Client: One glutamate, on a loop of a copper-zinc superoxide dismutase from Alphaproteobacteria, meets three consecutive residues of my 64-residue minibinder.

The target is: MSRTIAIAAAALLAAPALAQDVPARAENATAAPGQPGFPERTATFMSVEGTPLGKATIAPLPHGVLFTLDLQGLPPESWLGFHIHETGECDTGTGFKSAGGHFSIAETEHGLMVEAGPHSGDMPNQYVGADGILRAQVFNTFVQLGGENASDLTGRALMLHSGPDDYVSQPAGDAGDRLACAVIE

The starting binder is: MPKIANSKGYISDTNIRKYLREDFGFSPEEIKEIMYEFFKKVDPDKTSLEEAEKVMEELIEEFR

Folding the sequences together gives this model.
Amino acid sequence: MSRTIAIAAAALLAAPALAQDVPARAENATAAPGQPGFPERTATFMSVEGTPLGKATIAPLPHGVLFTLDLQGLPPESWLGFHIHETGECDTGTGFKSAGGHFSIAETEHGLMVEAGPHSGDMPNQYVGADGILRAQVFNTFVQLGGENASDLTGRALMLHSGPDDYVSQPAGDAGDRLACAVIE
Amino acid sequence: MPKIANSKGYISDTNIRKYLREDFGFSPEEIKEIMYEFFKKVDPDKTSLEEAEKVMEELIEEFR
């Protein structure tokens, strides 16, 4: 009773040919933000004068969104409030007020230090270096990109303010004027 | 309560657009223009709700 191993010859036929047909899902599972093939979006920041200041990339992750900021021409050696705003309307004629208030899934209070907050769009202040360049990554677990639900950032705006968010003042952390805006298409 | 605010008393774009469409029947194009003129006068981060309501009332009468 030896139904043996003349079957072992079949193992030699399987090896390299199977590796050629990797599913797209497997490739997406191994790609990282900023690498070719990663499904991310780009939003261009503009000043109130309409000058392009660089880009944010928005990477959809399993548990939120990763923003990668690469901006220039910002006030040097300053901390700037950084938020998602409700409406993707970066109108210079309104000083970006057309973007509305801070985006939130639930109607909460402002502020990372507030127990009845934060807004879903409230995020840490961003530092601008001595050369006027802002490079940062910010992870937000409240939101997503795509999916057509209340947490979907499509059609919202990213905003940098002229001063820091104090994390507690209502409704916007006393962060000063709206300095730069980008639509999330 | 105020039709242009959310439950926390913050100016709400969603509520404003709904108010203009449902209570006054403005077209999408009219709503866009009203919202633009509104935000030229109102800062959602600073303007009191009472002041914002007065601005909206004036704009509605202008566009009717």

Consultant: That is the target's Glu107. All structures and binding effects here are computed, not measured. Mutations are always in the binder, and the contact partners we name are the target's. Each mutant is built on the running best and compared with it.

Client: Ile16, in the first helix, has no steady contact. Tell me whether isoleucine 16 to leucine affects binding.

Consultant: It doesn't appear to in the predictions. Leucine is similarly hydrophobic and makes no steady contact either, so Ile16 stays.

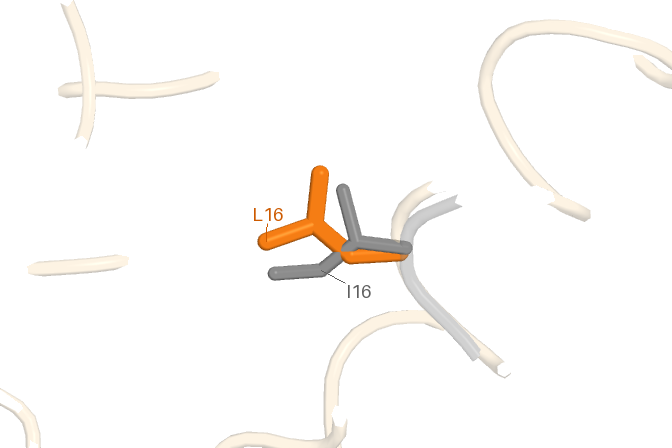
Isoleucine 16 to leucine, with the old side chain gray and the new orange; target residues, blue in these close-ups, are too distant to appear. Each close-up shows one of several predicted models, with close polar atoms joined by dashes; a bond that most other predictions lack is treated as absent in the text.

Client: Take tyrosine 10 to asparagine, threonine 14 to arginine, tyrosine 36 to asparagine and proline 44 to serine. Tyr10 contacts Glu109, Gln170 and Pro171; Thr14 hydrogen-bonds to Glu86; Tyr36 rests on Asp91 and Thr94, and Pro44 on Lys97 and Gly100. Is that an upgrade?

Consultant: No, a predicted downgrade. The asparagines and serine only graze the target, and Arg14 approaches the like-charged Arg156. Lost packing and repulsion may both contribute.

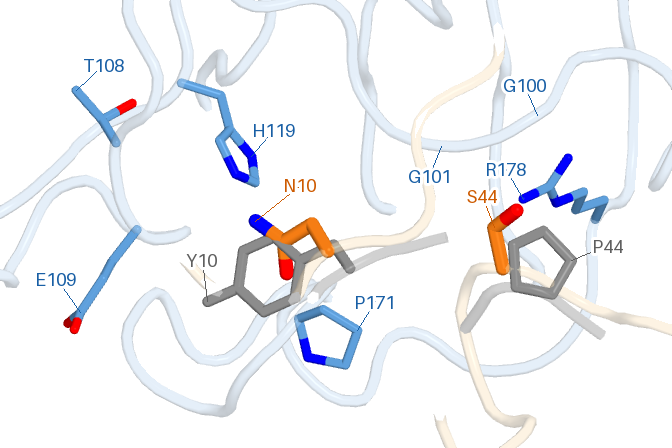
Tyrosine 10 to asparagine and proline 44 to serine, near Glu109, Pro171 and Gly100.

Client: Arg17 brushes Thr87 and Glu89. Is arginine 17 to leucine likely to strengthen binding?

Consultant: No, the prediction is weaker binding. Leucine makes no steady contact, and a positive charge near Glu89 may help even without a firm bond.

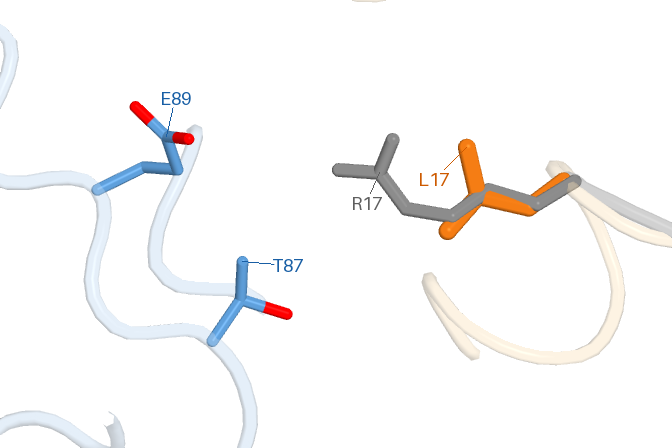
Arginine 17 to leucine, beside Thr87 and Glu89.

Client: Asn6 lies against Glu107, and Lys46 forms a salt bridge with Asp177. Tell me what asparagine 6 to glutamine, arginine 17 to aspartate, tyrosine 36 to phenylalanine and lysine 46 to valine do together.

Consultant: Predicted binding weakens sharply, with no reliable pose. Removing two positive charges and adding a negative one plausibly suits this acidic site poorly, though no mutation can be singled out.

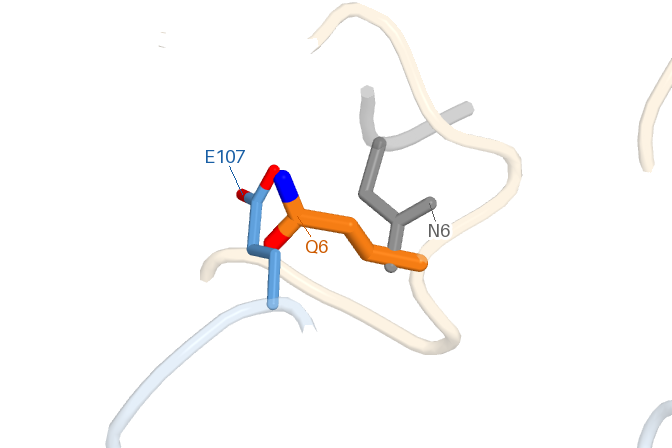
Asparagine 6 to glutamine near Glu107, overlaid on the earlier pose.

Client: Asp13 hydrogen-bonds to Glu86 through its backbone, and also to Thr87. Is combining tyrosine 10 to tryptophan, aspartate 13 to glutamine, arginine 17 to methionine and tyrosine 36 to glycine an upgrade?

Consultant: No, a large predicted downgrade. The binder has no convincing placement, so contacts cannot tell us why.

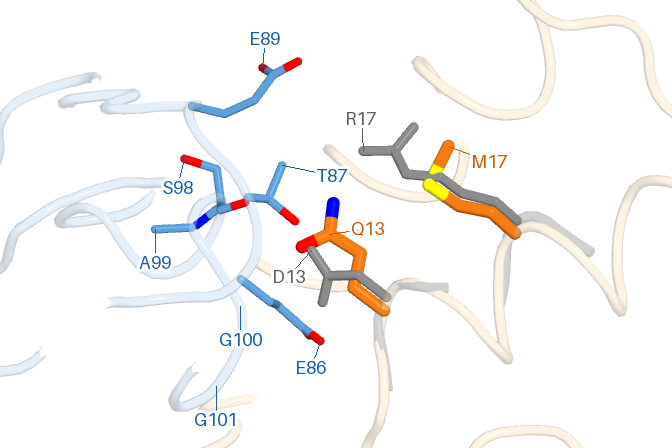
Aspartate 13 to glutamine and arginine 17 to methionine, near Glu86, Thr87 and Glu89.

Client: Tyr10 hydrogen-bonds to Gln170 while packing against Glu109 and Pro171. Is tyrosine 10 to histidine alone likely to strengthen binding?

Consultant: Yes, the predictions say so, and this becomes the running best. Histidine keeps those contacts and adds a hydrogen bond to His119. Its compact ring, whose nitrogens can donate or accept hydrogen bonds, seems to suit this polar spot.

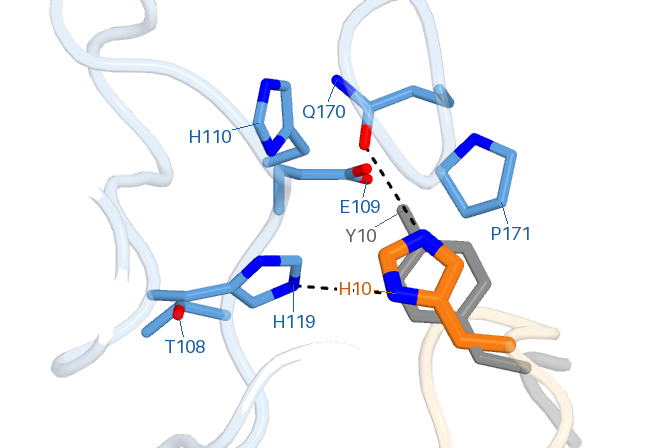
Tyrosine 10 to histidine, among Glu109, His119, Gln170 and Pro171.

Client: Pro44 sits in a loop against Lys97 and Gly100. Tell me whether proline 44 to leucine affects binding.

Consultant: It seems to: predicted binding weakens greatly. Leucine trades Lys97 for Gly101, and the binder's His10 loses its His119 bond and Pro171 packing. Proline's rigidity may help seat the whole binder.

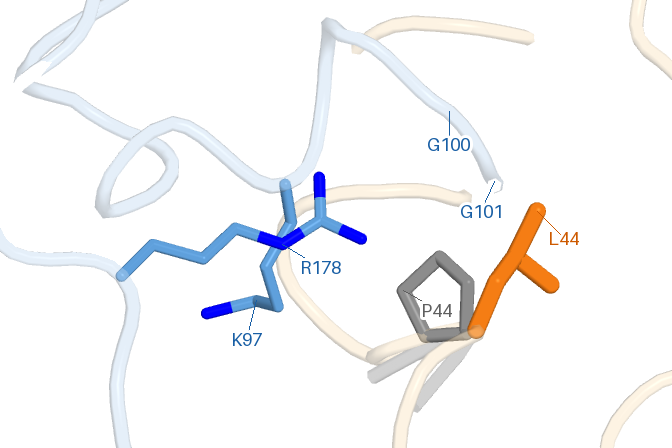
Proline 44 to leucine, near Lys97, Gly100 and Gly101.

Client: Lys8 lies along Glu107, Thr108 and Glu109. Is lysine 8 to aspartate an upgrade?

Consultant: No, a steep predicted downgrade. Aspartate hardly reaches them, and the binder's His10 again loses its bond to His119. A short acid is probably repelled by the two glutamates.

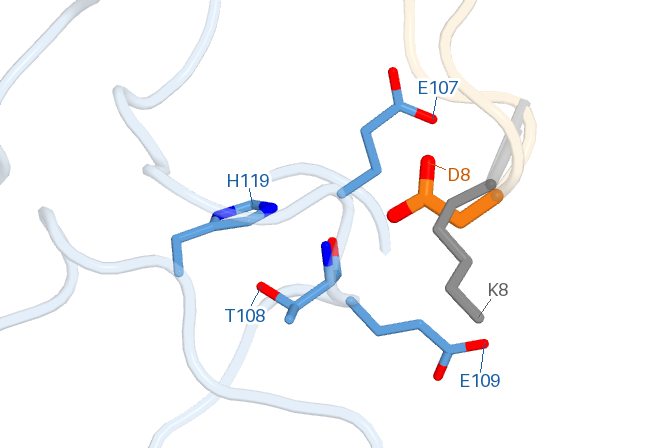
Lysine 8 to aspartate, facing Glu107, Thr108 and Glu109.

Client: Consider serine 12 to threonine, tyrosine 36 to phenylalanine, aspartate 43 to threonine and aspartate 45 to glutamate. Ser12 skims Glu86, Asp43 rests on Lys97, and Asp45 touches Ala172 and pairs with Arg178. Is stronger binding likely?

Consultant: No, it is predicted to be far weaker, without a trustworthy pose. The mutations look mild, and the cause is unresolved.

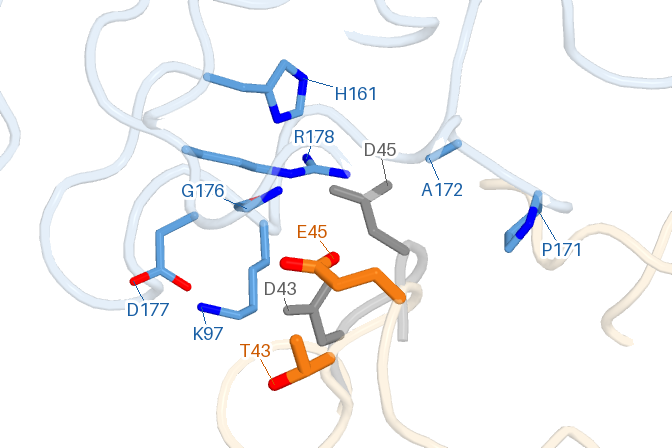
Aspartate 45 to glutamate and aspartate 43 to threonine near Arg178 and Lys97, overlaid on the earlier pose.

Client: Ser7 hydrogen-bonds to Glu107 through both backbone and side chain. Tell me whether serine 7 to arginine matters.

Consultant: It seems to: modelled binding weakens. Arginine keeps the backbone bond and forms a salt bridge with Glu107, so the contacts don't explain the drop. Perhaps serine's short hydroxyl fits more precisely.

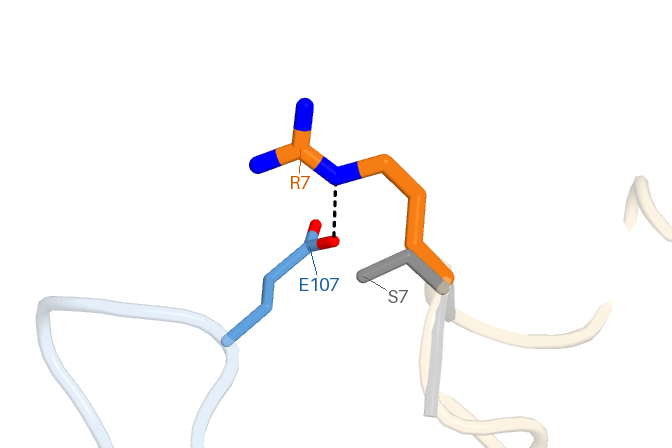
Serine 7 to arginine, beside Glu107.

Client: Phe39, in the second helix, covers Thr94, Lys97 and Ser98. Is phenylalanine 39 to leucine an upgrade?

Consultant: No, a predicted downgrade. Leucine loses Thr94, suggesting that spanning this target helix takes the broader ring.

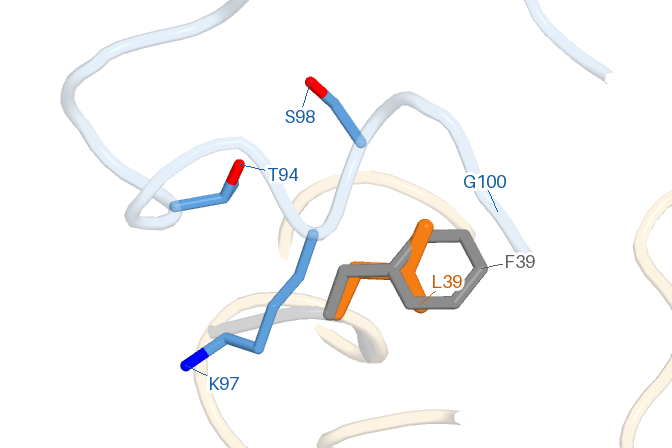
Phenylalanine 39 to leucine, against Thr94, Lys97 and Ser98.

Client: Asp13 bonds to Glu86 and Thr87. Is aspartate 13 to asparagine likely to strengthen binding?

Consultant: Yes, that is the prediction, making it the running best. Asparagine keeps both bonds and adds one to the backbone of Ser98. The likely advantage is a similar shape that can donate hydrogen bonds and brings no negative charge near Glu86.

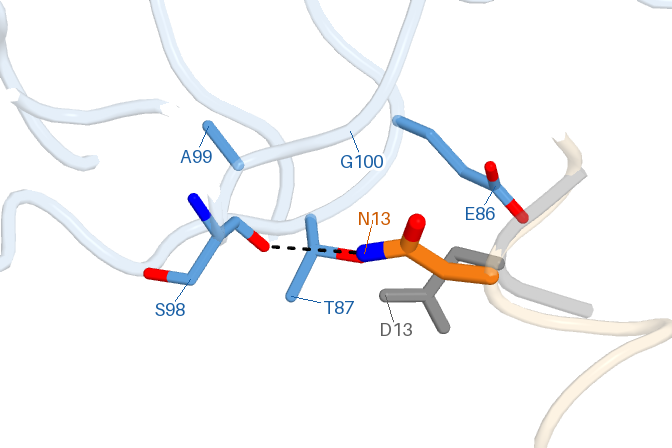
Aspartate 13 to asparagine, among Glu86, Thr87 and Ser98.

Client: Met35 has no steady partner. Tell me whether methionine 35 to arginine affects binding.

Consultant: It doesn't appear to in the predictions, so it isn't kept. Arginine pairs with Glu89 and bonds to the backbone of Ser98, but the binder's Arg17 swaps a Thr87 bond for Glu89. The gains and losses may cancel.

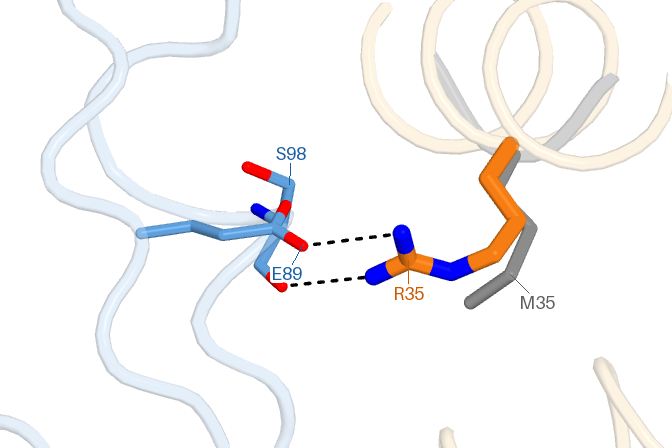
Methionine 35 to arginine, near Glu89 and Ser98.

Client: Combine methionine 35 to arginine with serine 12 to leucine, lysine 46 to arginine and glutamate 57 to leucine. Ser12 skims Glu86, Lys46 pairs with Asp177, and Glu57 has no steady contact. An upgrade?

Consultant: Yes, a predicted upgrade, and all four enter the running best. Leu12 packs against Glu86 and Gly101, Arg35 bonds as in the previous mutant, and Arg46 keeps Asp177 while adding Gly176. Leu57 stays off the interface. Broader contact may explain the gain, but no single mutation earns the credit.

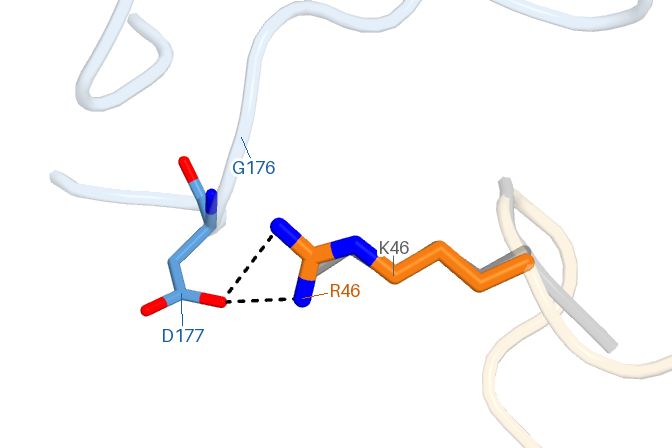
Lysine 46 to arginine, beside Gly176 and Asp177.

Client: Asn6 and Ser7 hold Glu107, Arg17 bonds to Thr87, and Arg35 to Glu89 and Ser98. Are asparagine 6 to arginine, serine 7 to glycine, arginine 17 to glutamine and arginine 35 to valine together likely to strengthen binding?

Consultant: No, they are expected to weaken it. Arg6 reaches the backbone of His102, but Gly7 loses both Glu107 bonds, and Gln17 and Val35 make no steady contact. Those losses probably outweigh the gain.

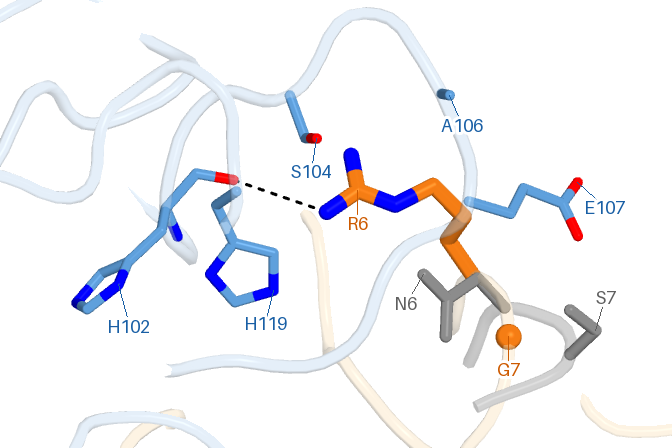
Asparagine 6 to arginine and serine 7 to glycine, near His102 and Glu107.

Client: Leu12 rests on Glu86 and Gly101. Tell me whether leucine 12 to threonine affects binding.

Consultant: Not appreciably, by prediction. Threonine only brushes Glu86, so leucine's packing seems dispensable, though Leu12 stays.

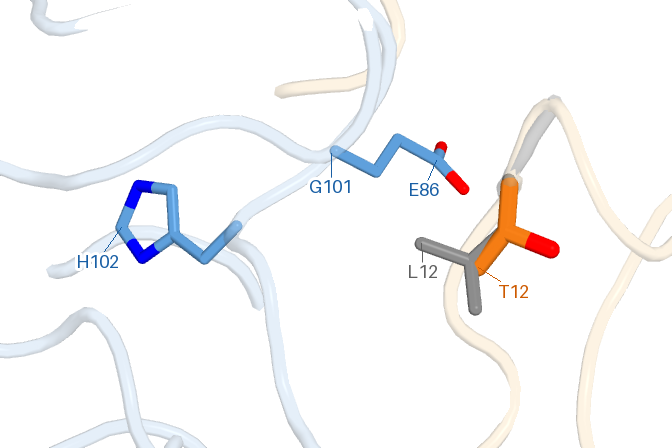
Leucine 12 to threonine, near Glu86 and Gly101.

Client: Arg17 hydrogen-bonds to Thr87. Is arginine 17 to lysine an upgrade?

Consultant: No, more of a predicted sidegrade, and Arg17 stays. Lysine merely grazes Thr87. Given the earlier leucine result, charge probably matters more here than that bond.

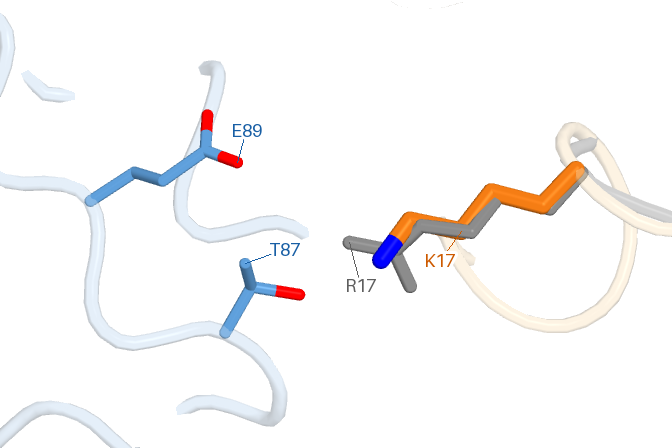
Arginine 17 to lysine, beside Thr87 and Glu89.

Client: Take asparagine 13 to methionine, lysine 32 to proline, phenylalanine 39 to leucine and lysine 40 to isoleucine. Asn13 bonds to Glu86, Thr87 and Ser98; Phe39 covers the target helix; Lys32 skims Glu89, and Lys40 skims Gly93 and Thr94. Is stronger binding likely?

Consultant: No, predicted binding is much weaker. The binder shifts, Met13 makes none of asparagine's bonds, and Ser7 releases Glu107. Proline may also distort the binder's second helix, but these effects can't be separated.

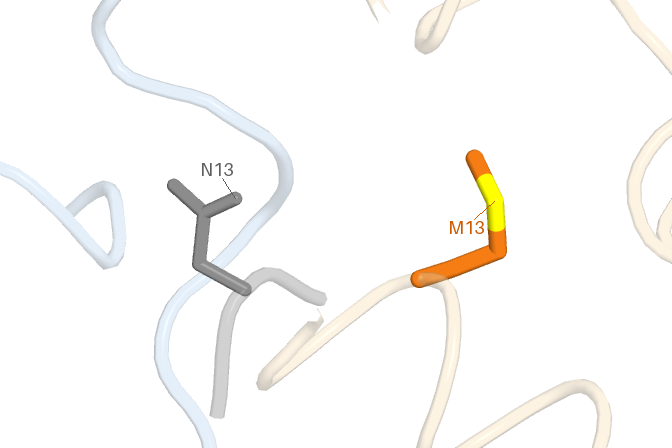
Asparagine 13 to methionine, with the old binder overlaid on the new pose and no target residue near enough to draw.

Client: Which design is best overall?

Consultant: The one carrying His10, Leu12, Asn13, Arg35, Arg46 and Leu57. It is predicted to bind far better than the start, with a confidently modelled interface.

Its sequence is: MPKIANSKGHILNTNIRKYLREDFGFSPEEIKEIRYEFFKKVDPDRTSLEEAEKVMLELIEEFR

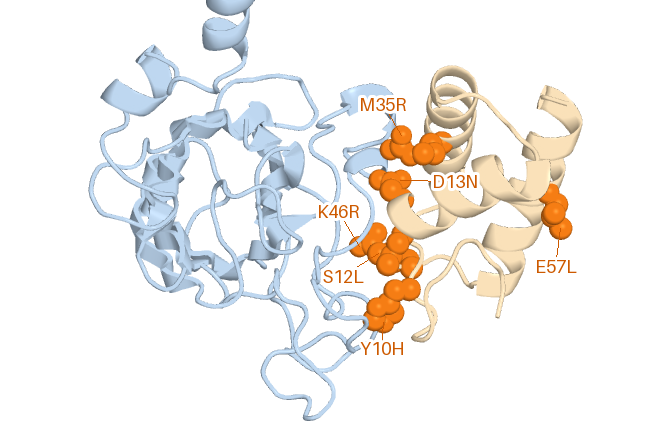
The final complex, with the target pale blue, the binder pale orange and changed side chains as orange spheres.

Client: What does this target want from a binder?

Consultant: The predictions favor serine at binder position 7 for Glu107, lysine at 8 along the acidic loop, and histidine at 10 for His119 and Gln170. They favor a neutral amide at 13 among Glu86, Thr87 and Ser98, a positive charge at 17, phenylalanine at 39 across the target helix, and proline at 44. The binder's Thr14, Tyr36, Asp45 and Arg46 hold Glu86, Thr94, Arg178 and Asp177 respectively, though their individual worth is untested. Positions 12 and 16 look more tolerant.

The predictions argue against acids at 8 or 13, leucine at 17, 39 or 44, and arginine at 7, where even a new salt bridge comes with weaker modelled binding.